Nanobody variants against an anti-sigma factor antagonist

Target, the anti-sigma factor antagonist: MTVSGVGVLPFEVREHASGQEVEISGRIDVRSVPDVRLLLHEVIDTGTGDVLLNLADAEIGDATGLGVLVEAFNRARRAGRRLAVVDMTDRTERLLRASRLERALVHRPAGDSASGAPTAATVAPLTA

Starting nanobody, numbered sequentially rather than by an antibody scheme: EVQLVESGGGLVQPGRSLTLSCAASGFTFSIYGGGWYRQAPGKQRELVAAIFLDRTAYADSVKGRFTISRDNAKNSIYLQMNSLRPEDTALYYCARVRSSNFEKGPDYWGQGTQVTVSS

Predicted complex (target, then binder):
């Protein structure tokens, strides 16, 4: 069995209670952005509910790769949908924080700020 | 609920053509992929063709003769089967594919439609 397509990242789509979860694996960079854009535009334009990105096995490899995620976020917002990253590597999380995108793109469950300690000082400031 | 309904099977003479159709409900082929599988008597079910976004795959035995296509407006996939041979005789199943790695296989199946190629 031969699959047509060159330089295409593995991806998977799953139902989620709030919408669709899209998993992208591999390096998101200038070489793969056209394929990532195609996938995200199709999901945003034709689905319903939230668009949840699972980047646990992905790496943002350059500024173009980061740009396609911002582009998808803005497209989802214009369509009245929420796009959020629900899983990622520590490296990706640090990149999003340093780029001042964590608040916009990263999914935050309601209980995330209260890591079991009842202290006034538990909310860490976001850093670049 | 995910449903897949095949149609278009029948009895045809060798060398002729046939088009299979599969209509989906409960999801869209624009986001998920689809595939056609077949099972001849006494044999294992095998992938014939699959499509996911702009990616397609074909079994070697059908390359150049069969074409998978998708119509997002009708939420359907099709299998155009040209130059049919007796060895193409099988029960053909429509299936949903959720991964661009077609080796992971489908997660939902239709009921199947019979194609018989015989004089």
């Amino acid at each position: 069995m031969t699959v047509s397509g060159v330089g295409v990242l593995p991806f998977e789509v799953r139902e989620h209670a709030s919408g669709q979860e899209v998993e992208i694996s591999g390096r998101i960079d200038v070489r793969s952005v056209p394929d990532v854009r195609l996938l995200l535009h199709e999901v945003i334009d034709t689905g319903t509910g939230d668009v949840l990105l699972n980047l646990a096995d992905a790496e943002i490899g350059d500024a173009t790769g980061l740009g396609v995620l911002v582009e998808a976020f803005n497209r989802a917002r214009r369509a009245g949908r929420r796009l959020a990253v629900v899983d990622m590597t520590d490296r990706t999380e640090r990149l999003l924080r340093a780029s001042r995108l964590e608040r916009a793109l990263v999914h935050r469950p309601a209980g995330d700020s209260a890591s079991g300690a009842p202290t006034a000082a538990t909310v860490a400031p976001l850093t670049a | 609920e995910v449903q897949l309904v095949e149609s278009g099977g029948g009895l045809v003479q060798p060398g002729r053509s046939l088009t299979l159709s599969c209509a989906a409900s409960g999801f869209t082929f624009s986001i998920y992929g689809g595939g056609w599988y077949r099972q001849a008597p006494g044999k294992q079910r095998e992938l014939v063709a699959a499509i996911f976004l702009d990616r397609t795959a074909y079994a070697d035995s059908v390359k150049g003769r069969f074409t998978i296509s998708r119509d997002n407006a009708k939420n359907s996939i099709y299998l155009q089967m040209n130059s049919l041979r007796p060895e193409d005789t099988a029960l053909y199943y429509c299936a949903r594919v959720r991964s661009s790695n077609f080796e992971k296989g489908p997660d939902y199946w239709g009921q199947g439609t019979q194609v018989t190629v015989s004089s």

All structures and changes in binding described here were computed, and none was measured.

In the S30→T mutant, predicted recognition of the target was poorer than in the starting design, which served as the reference. The binder's S30, in CDR1, only grazed the target's E42 and T46. With threonine the complex could not be modelled reliably, and such light contacts did not explain the loss.

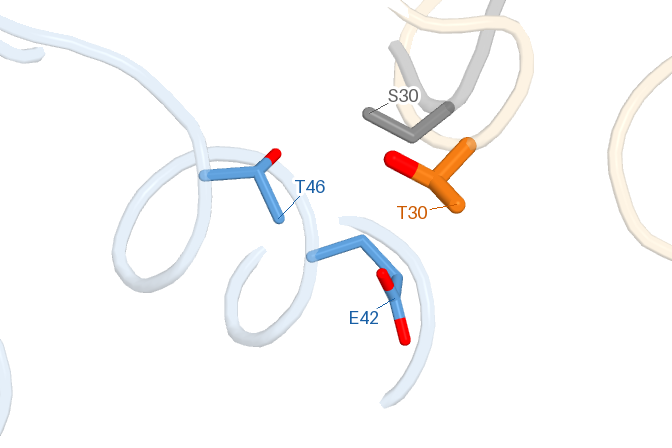
S30→T beside target E42 and T46, with the old side chain gray, the new one orange and target residues blue. Only one of the repeated predictions is pictured each time, with dashes for its possible hydrogen bonds; the description keeps to bonds found in a majority of the models.

For binding the target, L53→G presumably made the nanobody inferior to the reference. This CDR2 leucine had rested against the target's F11, L38, L39 and E42, whereas glycine held no lasting contact. Removing the side chain probably left a largely hydrophobic patch between strand and helix uncovered.

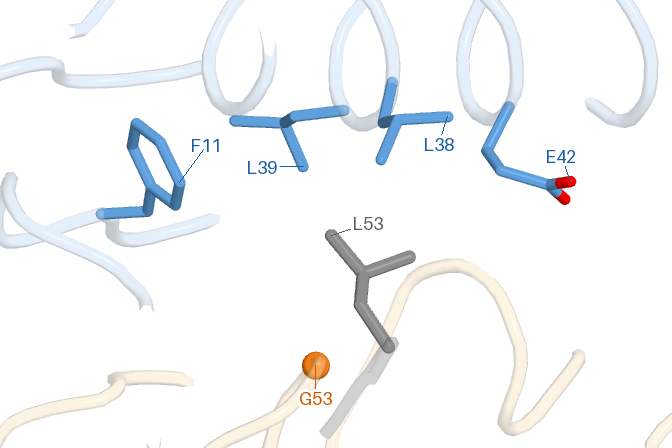
L53→G with target F11, L38, L39 and E42.

The S100→V replacement was expected to leave the binder far less able to bind. In CDR3, S100 lay against the target's F11, paired with it backbone to backbone and also hydrogen-bonded to that backbone through its side chain. The mutant had no dependable placement, but valine's branching and lack of a hydroxyl plausibly suited this close polar contact badly.

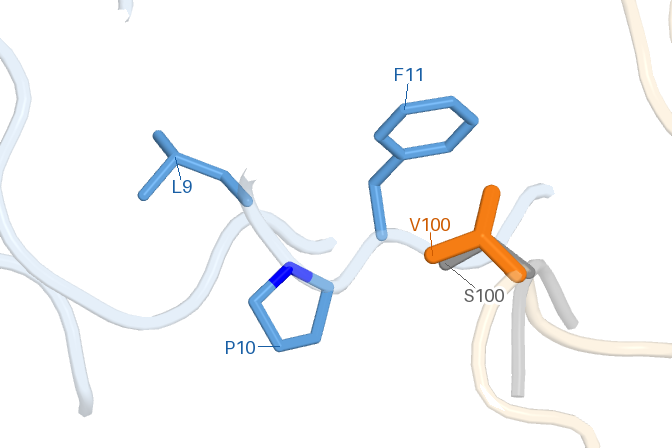
S100→V with target L9, P10 and F11.

The computed outcome of R55→S for engagement of the target was a loss. The CDR2 arginine had hydrogen-bonded to the backbone of target L9 and leaned on F11. Serine merely brushed the target from S4 to G7, and was probably too short to reach the arginine's partners.

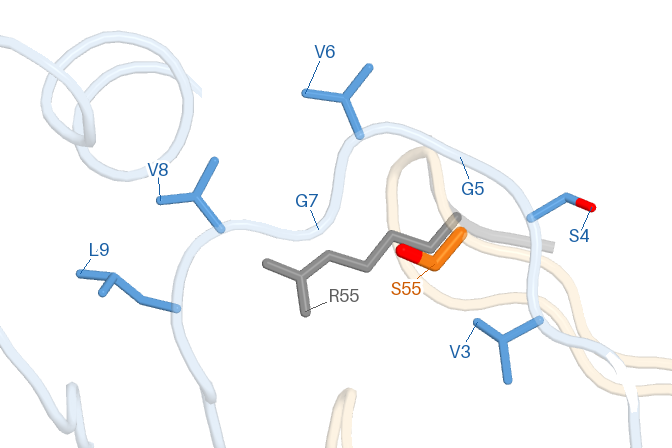
R55→S with the target stretch from V3 to L9.

What S100→M did to predicted binding was reduce it sharply. No trustworthy bound structure emerged, so the new contacts were unknown. Methionine is flexible and unbranched, yet it fared like valine, which suggested that extra bulk or the missing hydroxyl bond to the target's F11 backbone mattered more than branching.

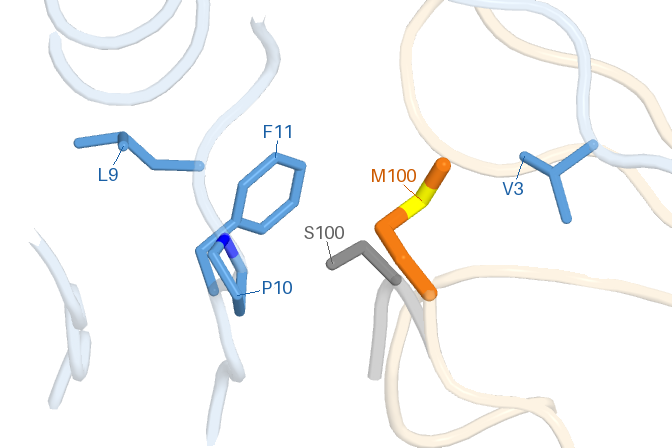
S100→M laid onto the reference pose, with target V3, L9, P10 and F11.

When the binder was modified through Y32→H, its predicted affinity held about steady. The CDR1 tyrosine had touched target V13 and hydrogen-bonded to both the backbone and side chain of E15. Histidine lay along target V13, R14 and E15, bonding to the V13 backbone and the E15 side chain. Elsewhere, binder K104 gained packing against target E12, but I31 left target T46, and the salt bridges from binder R96 and R98 to target E15 and E12 disappeared. Gains and losses may have cancelled, and the replacement was not kept.

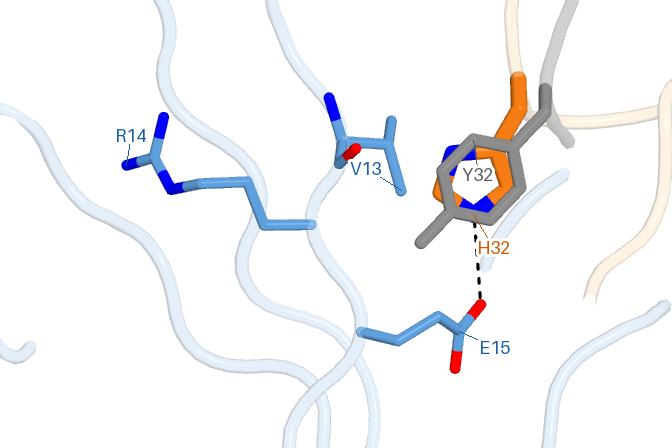
Y32→H with target V13, R14 and E15.

In the R96→H mutant, modelled recognition of the target was essentially intact. The CDR3 arginine had formed a salt bridge with target E15, while histidine found no stable partner. The bridge seemed dispensable in this setting, perhaps because binder Y32 also bonded to E15. The starting design remained the reference.

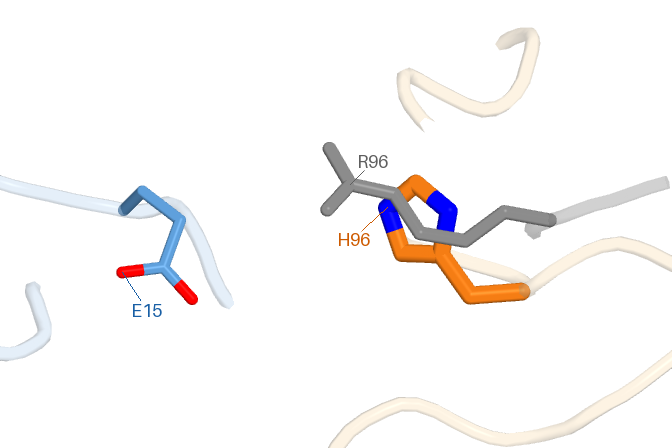
R96→H with target E15.

In terms of predicted binding, F52→V made the nanobody far inferior to the reference. The CDR2 phenylalanine had packed against the target's F11, and the mutant could not be positioned with confidence. Valine is also hydrophobic, so the site probably needed the reach and flat face of an aromatic ring.

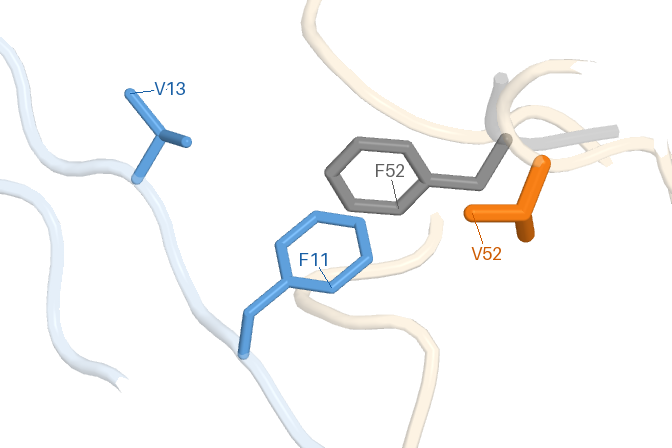
F52→V with target F11 and V13.

The Y32→F replacement was predicted to leave the binder far better able to bind. Without the hydroxyl, the ring gave up its hydrogen bonds to target E15 and settled against V13, R14 and E15. A partly buried hydroxyl must shed water and satisfy a strict geometry, so its bonds may have been worth less than the broader packing. This mutant became the reference.

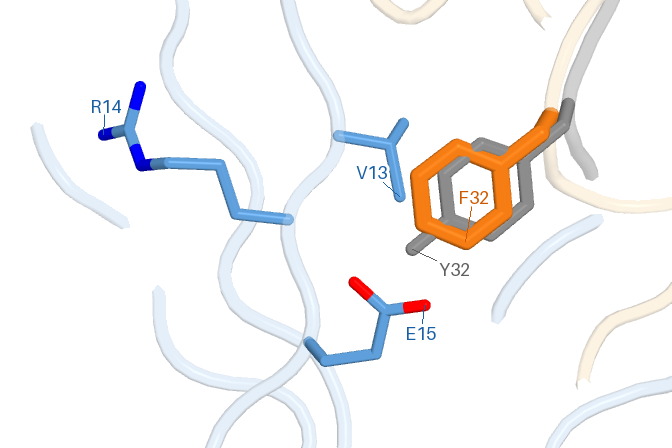
Y32→F with target V13, R14 and E15.

For engagement of the target, the modelled result of R96→N was a large loss. Asparagine kept no steady contact in place of the salt bridge to target E15. Binder S30 also lost its hold on target T46, and L53 its contact with target F11. New contacts from binder L53, K104 and D107 to target D35, E12 and R14, respectively, did not compensate. With F32 unable to hydrogen-bond to the target's E15, the arginine may have mattered more than before, although histidine was not retried alongside F32.

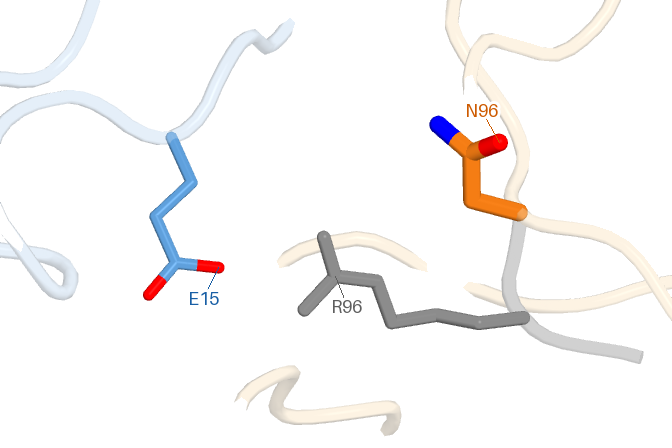
R96→N with target E15.

Relative to the reference, what R96→Y did to computed binding was reduce it greatly. Tyrosine hydrogen-bonded to target E15, but the nanobody shifted. Binder F52 moved from target F11 to L9, S30 came away from target T46, and binder L47 and A57 picked up target V3 and V6. A bulky neutral donor was apparently no substitute for the positive charge in this background.

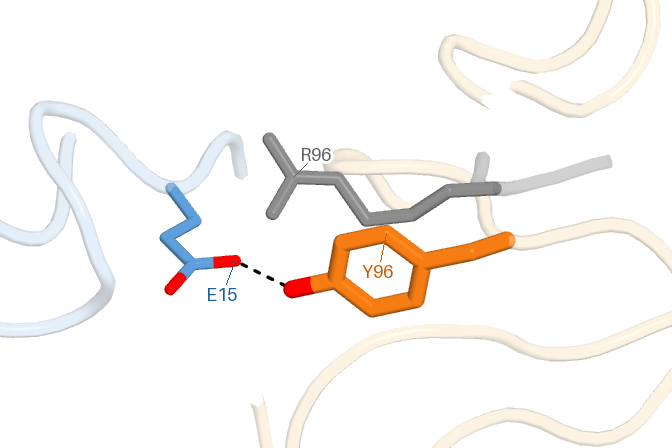
R96→Y with target E15.

With the binder modified through F102→Y, its expected affinity fell. The CDR3 phenylalanine had sat against target V3, whereas tyrosine made no persistent contact, and binder S30 also stopped packing against target T46. The added hydroxyl probably suited the nonpolar surface at the target's V3 poorly.

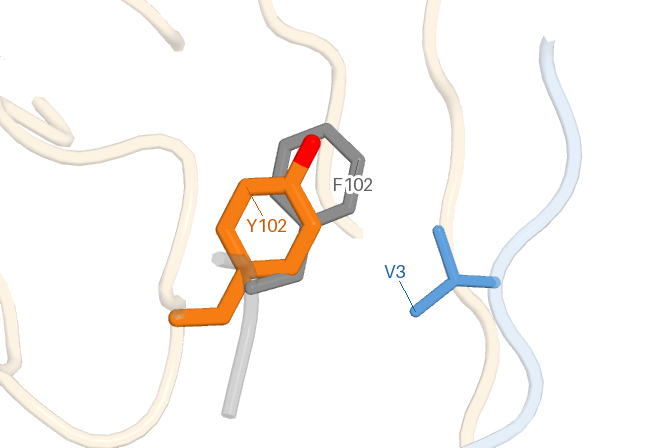
F102→Y with target V3.

In the F32→T mutant, recognition of the target was predicted to be much poorer. Phenylalanine had spanned the target's V13, R14 and E15, and threonine yielded no reliable complex. Tyrosine, histidine and phenylalanine had all been accommodated here, so a small branched side chain probably could not cover the strand as a ring did.

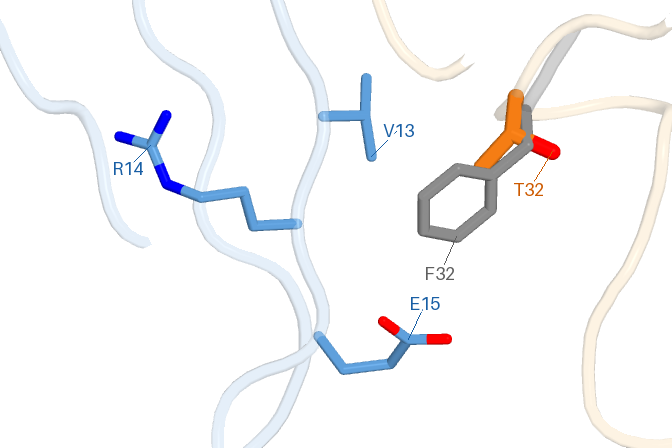
F32→T laid onto the reference pose, with target V13, R14 and E15.

As a binder of the target, the R55→G mutant was presumably far inferior to the reference. In the F32 design, R55 lay against target G7 and F11, bonded to the L9 backbone and formed a salt bridge with D35. The mutant's placement was uncertain, but glycine could supply none of these side-chain interactions and may also have loosened CDR2. As with serine, the result pointed to a need for arginine's reach and polar tip.

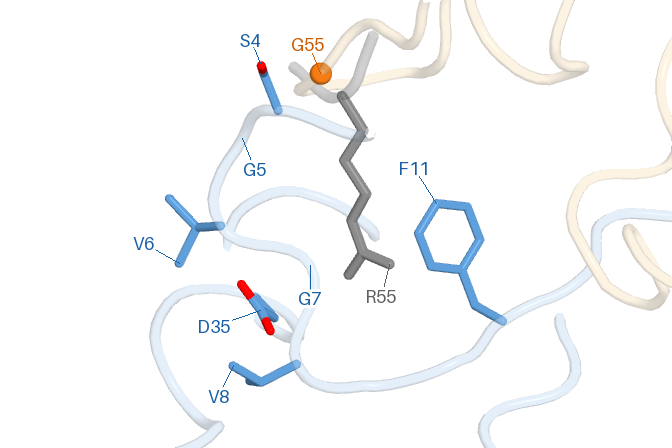
R55→G laid onto the reference pose, with target S4 to V8, F11 and D35.

The F52→Y replacement was expected to leave the nanobody better able to bind. Tyrosine packed against target F11 just as phenylalanine had, consistent with a preference for an aromatic ring. The contacts did not show why the hydroxyl helped. Y52 was carried forward with F32 in the new reference.

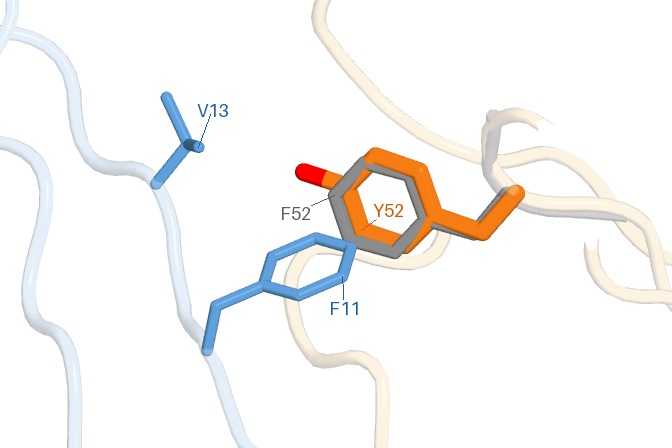
F52→Y with target F11 and V13.

The predicted outcome of R98→Y for engagement of the target was an improvement. In CDR3, tyrosine retained the arginine's packing against target E12 and its backbone pairing with V13, while giving up the salt bridge to E12. That charge may have been redundant, since binder K104 also paired with target E12, and a rigid ring may have lain along the strand more readily. The replacement was kept.

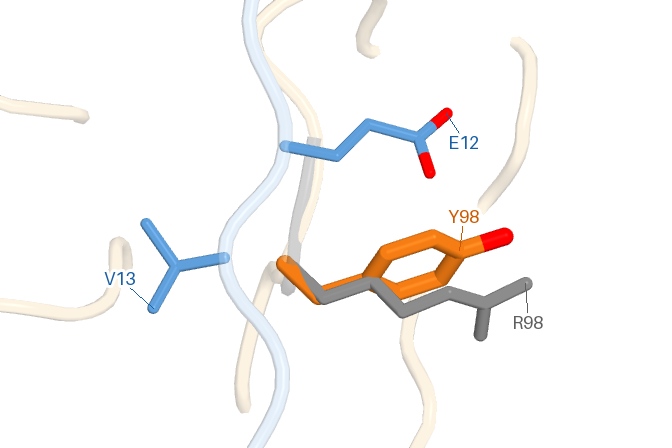
R98→Y with target E12 and V13.

The best design overall carried Y32→F + F52→Y + R98→Y. It was predicted to bind far better than the starting nanobody, and its interface was modelled with confidence.

Its sequence: EVQLVESGGGLVQPGRSLTLSCAASGFTFSIFGGGWYRQAPGKQRELVAAIYLDRTAYADSVKGRFTISRDNAKNSIYLQMNSLRPEDTALYYCARVYSSNFEKGPDYWGQGTQVTVSS

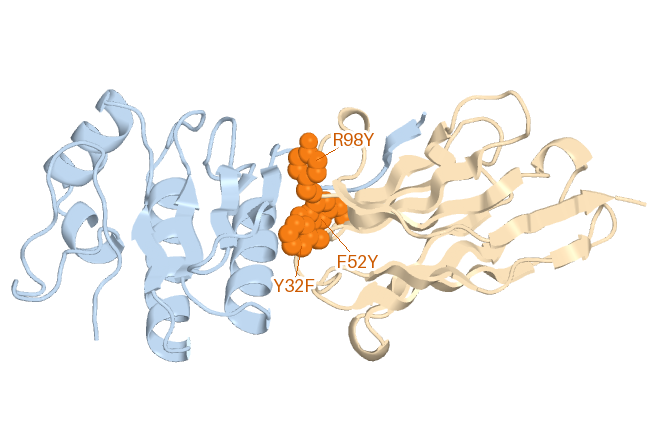
The whole final complex, with the target pale blue, the binder pale orange and the side chains from Y32→F + F52→Y + R98→Y as orange spheres.

Taken together, the predictions favored a binder that paired its CDR3 backbone with the target strand from F11 to E15 and covered that strand with aromatic rings. On the binder, the preferred residues were phenylalanine at 32, against target V13 and E15, tyrosine at 52, against target F11, and tyrosine at 98, against target E12. They also favored a hydrophobic leucine at 53 between the target's F11 and its helix, a long arginine at 55 reaching target L9 and D35, a small serine at 100 bonding to the target's F11 backbone, and phenylalanine at 102 against target V3. Alongside F32, arginine at 96 was preferred as the partner for target E15.

The predictions argued against small side chains at binder positions 32, 52, 53 and 55, larger nonpolar ones at 100, threonine at 30, and asparagine or tyrosine at 96 once F32 was present. A ring hydroxyl had to be judged site by site, since it was favored at 52 and better left off at 32 and 102.